The starting design is a 92-residue helical minibinder that lies with its first two helices against the target, a C-type lysozyme inhibitor domain-containing protein from Rhodobacterales.

Target: MLRMLTTCLTLIAPAAWAQCQNGPELFSCSFSDGKKAVHICHDGERYSYAYGRLGNTPDLFLQRGLDEIHFTPWNGIGRSYWEEVQFFNNSVTYKINFNVDRMQGDDAEPEGQLSVHEGDERLALLICDAGSVRVNFTPLANAWYDAGF

Starting design: QQEYRRAFILDYDLQAELMERLRHLPREERRRIERAWQRRSREIWLDFLAKQRDRPPNESEEQRRARQRQLEEFQQRIEELFREFQRLIDEQ

The predicted pose of the binder on its target:
């Protein structure tokens, strides 16, 4: 006696690549007054880099293991505290960093940037929109130190 | 803002002295201790920087005194960490 037709219309929003699905967000910021963004996530065993318009398929998406990226903790030298992660795609390196000016006293906000390199040549530099930086490299830093890199 | 400058100079000076004390150790031991220092000091720095990020733009006198206490706590944590590592190196 199953005469009840259940029409299940499930409107599934596209998975937002701008949100980390399976782990912590390590870095995000926007560029060009919010038109573009970058997100770095720890997704299970891998680390992802996504760049492009929010809500769209990324212009570039990379997914790498810990041994396929490079993390630079602050070396203790200089005015700014800063850290950087690098993703590689063929001969091109994508460097994402934040910095905090330690000597301004009032500078509580991190600044961030994305630079793109091929060998010694800097192909691009994008400065994060002010106030848009979200950063927590600690899970990556702990994995980096634990692995002995 | 002289307090922040002094704190940053203190940290730089302590790291430089630590590296000098390490120079007589084998390379592998030197790297191990350097990494341990960087890892431990990172926690202290990031905690301090997060607290400064919450600073209101028009601090009351009470808020300013609290910020001064946070700076003094940071200095104490860095100096205590340095003394811990100094003892570790001297026992090698």
């Amino acid at each position: 006696m199953l005469r009840m037709l259940t029409t299940c219309l499930t409107l599934i929003a596209p998975a937002a690549w701008a949100q980390c699905q399976n782990g912590p967000e390590l870095f995000s910021c926007s560029f060009s007054d919010g038109k573009k963004a970058v997100h770095i996530c720890h997704d299970g065993e891998r680390y992802s880099y996504a760049y492009g318009r929010l809500g769209n398929t990324p212009d570039l998406f990379l997914q790498r293991g810990l041994d396929e990226i490079h993390f630079t903790p602050w070396n203790g030298i200089g005015r700014s505290y800063w850290e950087e992660v690098q993703f590689f795609n063929n001969s091109v390196t994508y460097k994402i960093n934040f910095n905090v000016d330690r000597m301004q006293g009032d500078d509580a906000e991190p600044e961030g940037q994305l630079s793109v390199h091929e060998g010694d040549e800097r192909l691009a530099l994008l400065i994060c929109d002010a106030g848009s930086v979200r950063v927590n490299f600690t899970p990556l830093a702990n994995a980096w130190y634990d692995a002995g890199f | 803002q002289q307090e922040y400058r002094r704190a940053f100079i203190l940290d730089y000076d302590l790291q430089a002295e630590l590296m000098e004390r390490l120079r007589h150790l084998p390379r592998e031991e030197r790297r191990r201790i350097e990494r341990a220092w960087q890892r431990r000091s990172r926690e202290i720095w990031l905690d301090f920087l997060a607290k400064q990020r919450d600073r209101p733009p028009n601090e009351s006198e009470e808020q300013r005194r609290a910020r001064q206490r946070q700076l003094e706590e940071f200095q104490q944590r860095i100096e205590e960490l340095f003394r811990e590592f100094q003892r570790l190196i001297d026992e090698q």

On helix 1, the binder's Y4, R5 and F8 meet the target's R102, M103 and G105. On helix 2, R39 and R42 pair with the target's D146 and E83, while W45, L46 and L49 gather around the target's Y81. Beyond them, the binder's R53 rests on the target's E109 and P110, and R55 pairs with the target's D106.

All structures and binding outcomes here come from computation, not measurement. Each trial edits the binder and is compared with the working design, the best so far.

## Trial 1

What does Q15→E + R39→E do? Predicted affinity falls sharply, and no reliable pose emerges. The binder's Q15 lies against the target's G76, while R39 bonds to the target's N142 and D146 and rests on Y145. A glutamate facing D146 would turn attraction into repulsion, though either edit could contribute.

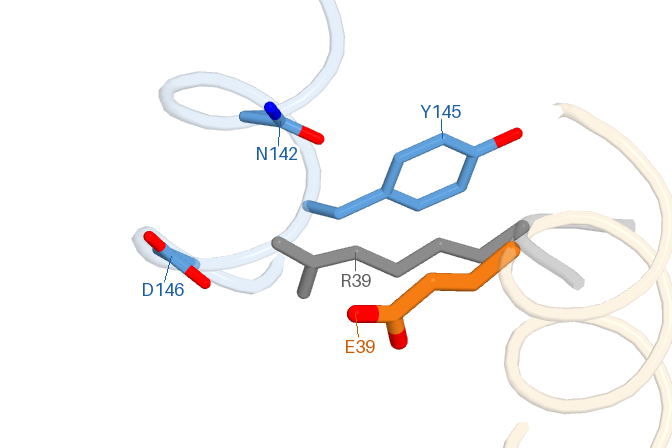
R39→E laid onto the earlier pose near the target's N142, Y145 and D146, with the old side chain gray, the new one orange and target residues blue. These views use one predicted model apiece and draw its polar contacts as dashes; some don't hold up in repeat predictions, and the text doesn't count them.

## Trial 2

How does F8→Y fare on helix 1? Predicted affinity falls. Phenylalanine sits against the target's R102 and M103, and with tyrosine the binder's placement becomes uncertain. The only addition is a hydroxyl, which may be too bulky or too polar for this spot.

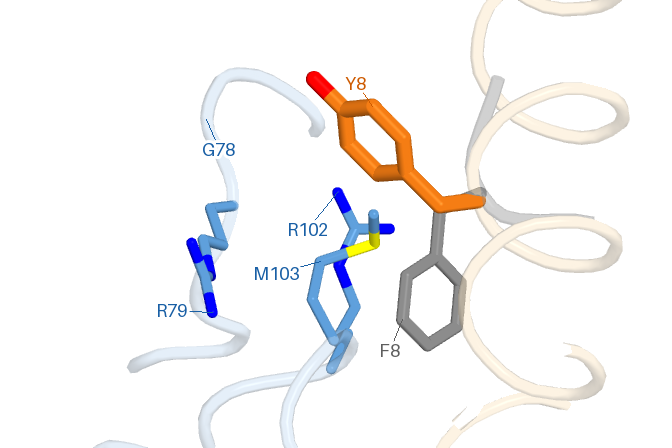
F8→Y beside the target's G78, R79, R102 and M103.

## Trial 3

What follows from L46→W on helix 2? Predicted affinity rises greatly, and this becomes the working design. Leucine touches only the target's Y81. Tryptophan keeps that contact, extends to F98, V135 and N136, and hydrogen-bonds to N136. Its broad ring probably covers a hydrophobic patch beyond leucine's reach, while its NH offers a polar anchor. The binder's Q15 and R42 also gain hydrogen bonds, to the target's G76 backbone and Y81 respectively.

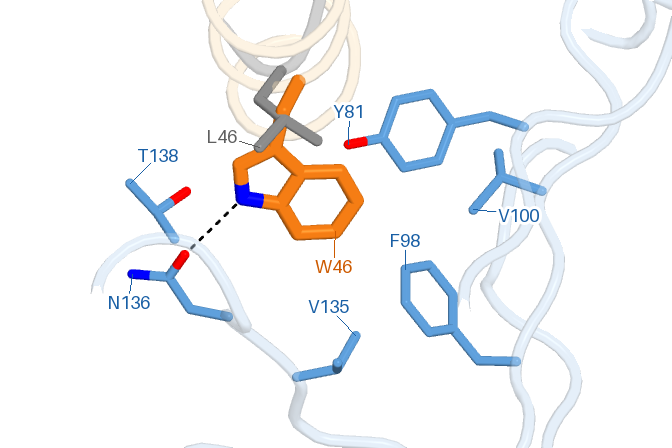
L46→W among the target's Y81, F98, V135 and N136.

## Trial 4

What about Q15→R + R31→E + W46→L + R55→L? The result is a steep fall in predicted affinity, with no dependable pose. The edits remove the binder's tryptophan, the glutamine bonded to the target's G76, and the arginine paired with the target's D106; R31 has no lasting contact. Undoing the previous gain probably costs something, but the edits cannot be separated.

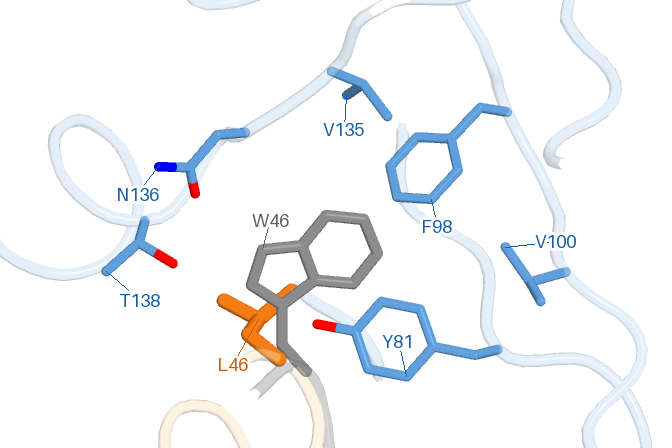
W46→L laid onto the earlier pose near the target's Y81, F98, V135 and N136.

## Trial 5

What happens with R42→Y? Predicted affinity falls heavily, and the complex cannot be modelled with confidence. The binder's R42, on helix 2, forms a salt bridge with the target's E83, hydrogen-bonds to Y81 and T138, and lies along A141 and Y145. Tyrosine offers a packing surface but lacks the charge and the spread of hydrogen-bond donors that this site seems to need.

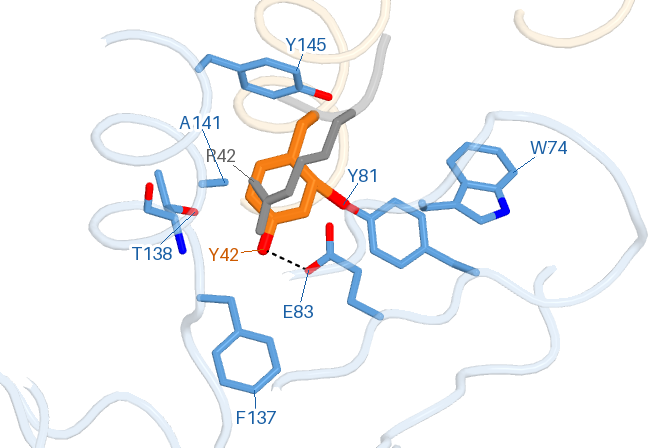
R42→Y near the target's Y81, E83, T138, A141 and Y145.

## Trial 6

Where does W46→I + R53→K lead? To a large fall in predicted affinity. Isoleucine touches only the target's Y81, giving up F98, V135 and N136. Lysine stays on the target's P110 but loses arginine's salt bridge to E109 and hydrogen bond to the V133 backbone. Both replacements preserve general character, hydrophobic or positive, yet shorten the reach, and either may be costly.

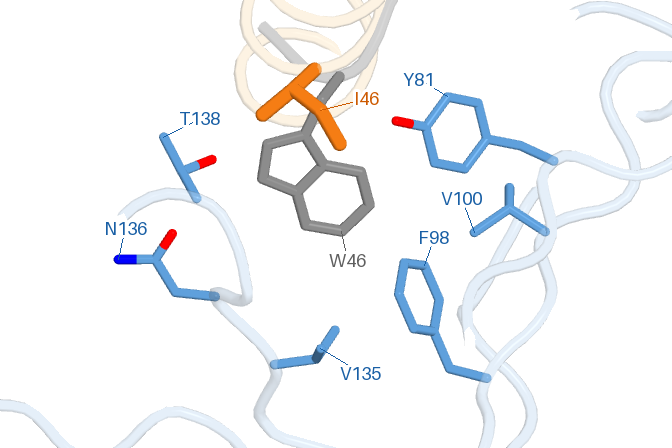
W46→I facing the target's Y81, F98, V135 and N136.

## Trial 7

How does D11→E + R35→Y + R42→L + L49→I turn out? Predicted affinity falls a long way, leaving no trustworthy pose. In the working design, D11 pairs with the target's R102, R35 bonds to the target's F149 backbone, and L49 touches the target's Y81. Leucine at binder position 42 can make none of arginine's polar bonds, a plausible cause given trial 5, though the other edits may share the blame.

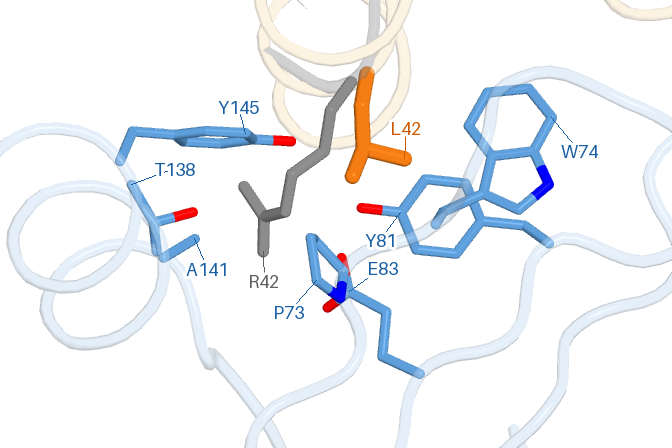
R42→L laid onto the earlier pose near the target's Y81, E83 and T138.

## Trial 8

What comes of F8→I + R35→A + R39→Y + R55→F? Again predicted affinity falls steeply, and the pose is unresolved. The binder loses arginines that bond to the target's F149 backbone, D146 and D106, along with the ring against the target's R79, R102 and M103. Stripping positive charge from an interface with acidic partners is probably unfavorable, and isoleucine cannot be judged separately.

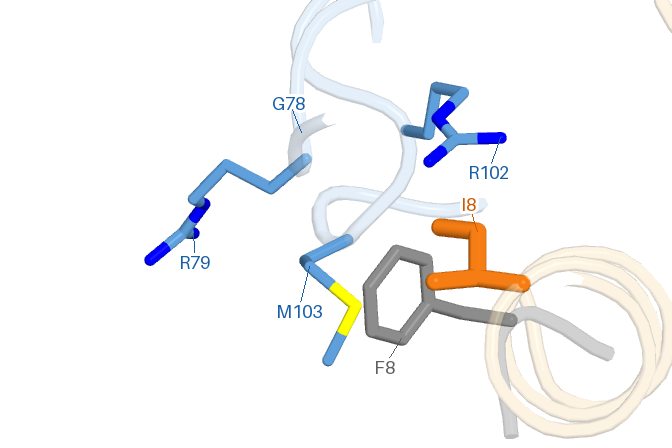
F8→I near the target's R79, R102 and M103.

## Trial 9

What is the effect of F8→L + Y12→F? Predicted affinity rises, and both edits carry forward. Leucine keeps the target's R102 and M103 but lets go of R79. The binder's Y12 has no persistent contact, whereas F12 grazes the target's G78, R102 and M103. Elsewhere, the binder's Y4 bonds to the target's R102 backbone, and F48 and Q52 settle against the target's D106. A smaller side chain beside a less polar one may seat helix 1 better, but neither edit is tested alone.

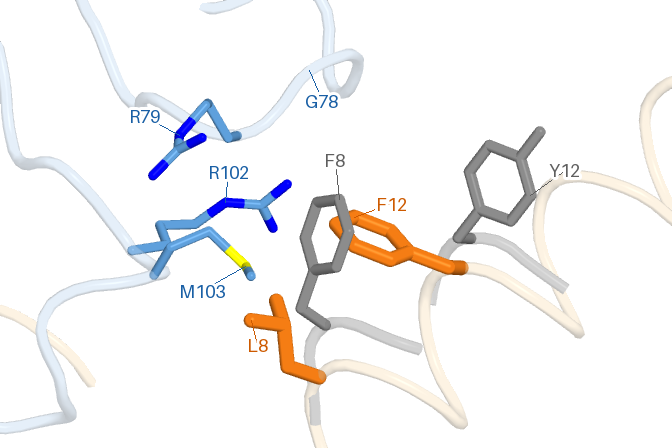
F8→L + Y12→F beside the target's G78, R79, R102 and M103.

## Trial 10

What does R55→L do by itself? It brings a large fall in predicted affinity. This loop arginine forms a salt bridge with the target's D106, while leucine finds no stable partner. The binder's R67 pairs with D106 instead, but Y4 and F48 lose their packing there. The replacement bridge apparently does not make up for the original arrangement.

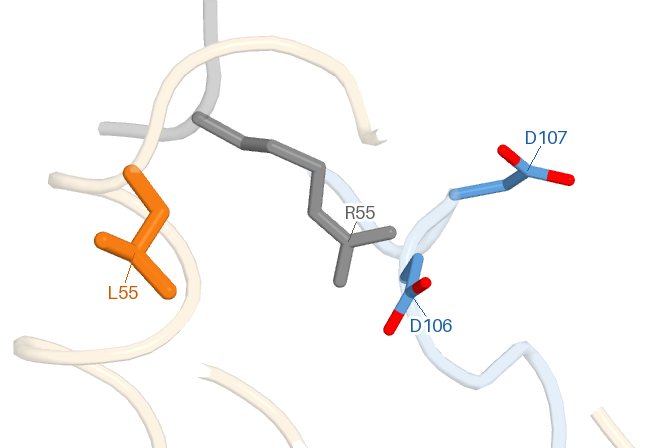
R55→L near the target's D106 and D107.

## Trial 11

How does the design respond to D11→E + R35→K + Q38→I + R55→Q? Predicted affinity falls far, and no convincing pose remains. The first two edits keep their charges but alter the geometry offered to the target's R102 and F149 backbone. Isoleucine cannot reproduce the binder's Q38 hydrogen bond to the target's N75 backbone, and glutamine cannot form a salt bridge with the target's D106. That last loss echoes trial 10 but is not isolated here.

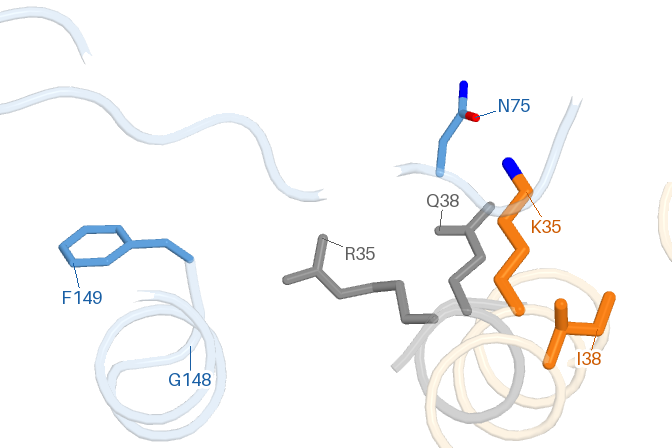
Q38→I + R35→K laid onto the earlier pose near the target's N75, G148 and F149.

## Trial 12

And D11→R, on helix 1? Predicted affinity falls sharply, and the binder cannot be placed reliably. Aspartate forms a salt bridge with the target's R102. Arginine would put a longer, positive side chain opposite another positive charge, so repulsion or crowding is the likely cause.

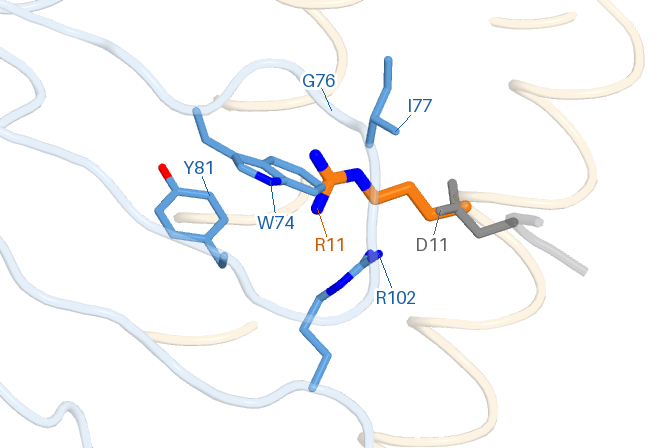
D11→R near the target's W74, I77 and R102.

## Trial 13

What does Q38→G bring to helix 2? A rise in predicted affinity, so the edit is kept. Glutamine touches the target's N75 and bonds to its backbone; glycine only brushes the target's W74, N75, G76 and Y145. However, the binder's Q15 and W37 gain hydrogen bonds to the target's backbone at G78 and G76, and F12 reaches the target's R79. Removing the side chain seems to let this target loop nestle closer, outweighing the lost bond and glycine's usual cost to a helix.

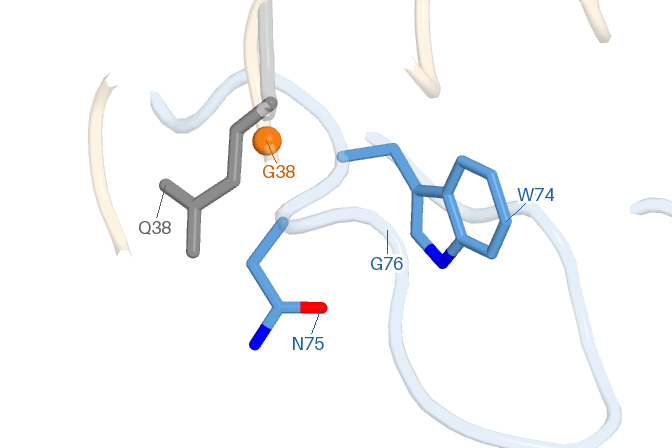
Q38→G beside the target's W74, N75 and G76.

## Trial 14

What difference does Q52→R make? Predicted affinity holds about level, and the working design stays as it is. Arginine retains glutamine's packing against the target's D106 and adds a salt bridge. With the binder's R55 already paired to that aspartate, another positive partner may add little.

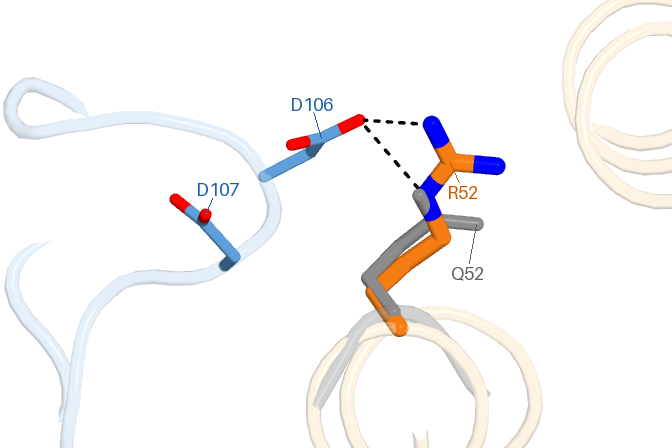
Q52→R near the target's D106 and D107.

## Trial 15

How about R27→E? Predicted affinity is essentially unchanged, and the edit is not kept. Neither side chain at this helix 2 position keeps contact with the target, which probably explains why reversing the charge is tolerated.

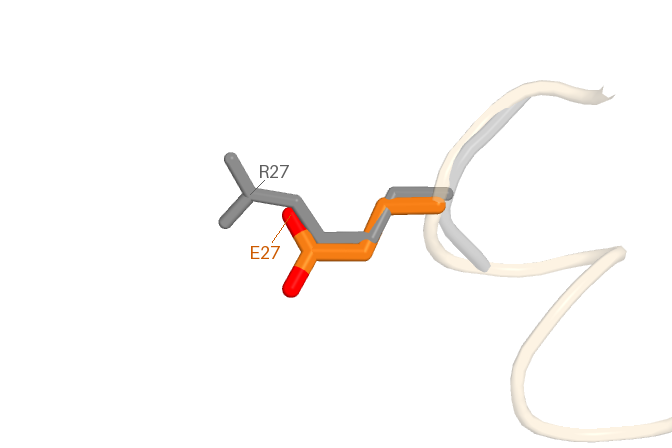
R27→E, with no target residue close enough to be drawn.

## Trial 16

What results from W37→Y + S41→A + Q52→R + S60→T? Predicted affinity rises, and all of these edits join the working design. Tyrosine stays against the target's G76 but loses tryptophan's hydrogen bond. Alanine, like serine, only skims the target's W74 and G76, and binder position 60 remains out of contact. R52 pairs with the target's D106, while the binder's L49 and R53 gain packing on the target's D106 and D107. Since Q52→R alone is neutral, the gain probably involves the other edits, perhaps alanine's preference for helices; the contacts do not settle it.

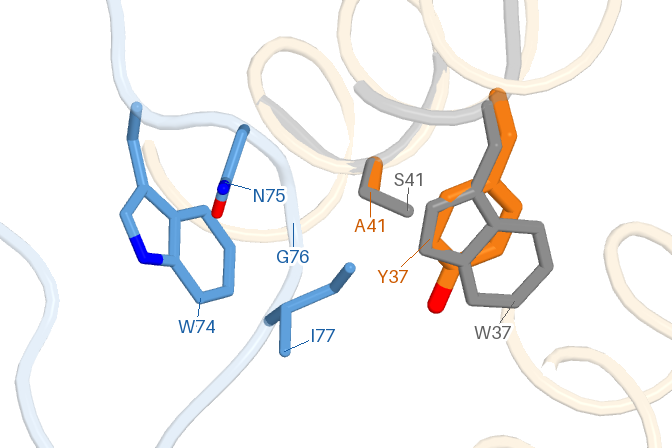
W37→Y + S41→A beside the target's W74, N75, G76 and I77.

## Trial 17

What happens with G38→F + F48→Y + L49→F + R52→K? Predicted affinity falls greatly. F38 presses on the target's N75 and G76, while the binder's Q15 loses the target's I77 and G78, and F12 loses the target's R79. Y48 hydrogen-bonds to the target's D106, but K52 lets go of it, and F49 trades it for the target's V100 and R102. Refilling position 38 may push the target's loop away, consistent with trial 13, though no edit is isolated.

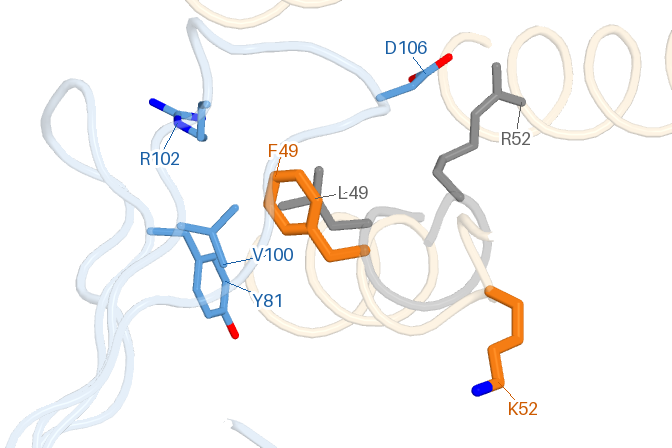
L49→F + R52→K near the target's Y81, V100, R102 and D106.

## What this target wants

The best design is that of trial 16, with a confidently modelled interface and predicted affinity far above the start. It carries F8→L + Y12→F + W37→Y + Q38→G + S41→A + L46→W + Q52→R + S60→T.

Final design: QQEYRRALILDFDLQAELMERLRHLPREERRRIERAYGRRAREIWWDFLAKRRDRPPNETEEQRRARQRQLEEFQQRIEELFREFQRLIDEQ

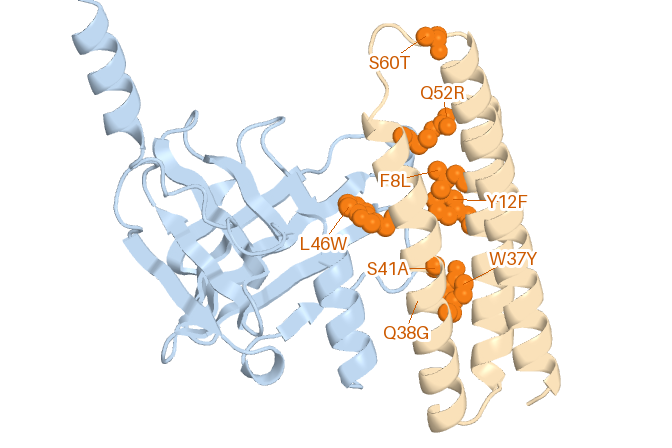
The whole final complex, with the target pale blue, the binder pale orange and side chains that differ from the start as orange spheres.

The predictions favor a hydrophobic center on the binder's helix 2. Tryptophan at 46 spans the target's Y81, F98 and V135 and bonds to N136, with the binder's W45 and L49 alongside.

Around that center, they favor matched charges: the binder's R42 opposite the target's E83, and D11 opposite the target's R102. Arginine at 55 is also worth keeping, although in the final model it is R52 that pairs with the target's D106. The binder's R39 and R53 lie by the target's D146 and E109, but are only ever edited alongside other positions.

On helix 1, the favored combination is L8 with F12 against the target's M103, with Q15 bonding to the backbone of the target's G76 and G78. Binder position 38 does best as glycine, apparently leaving room for that loop.

The predictions argue against a smaller aliphatic residue at binder position 46, tyrosine at 8, a positive charge at 11, uncharged replacements at 42 or 55, and probably bulk at 38.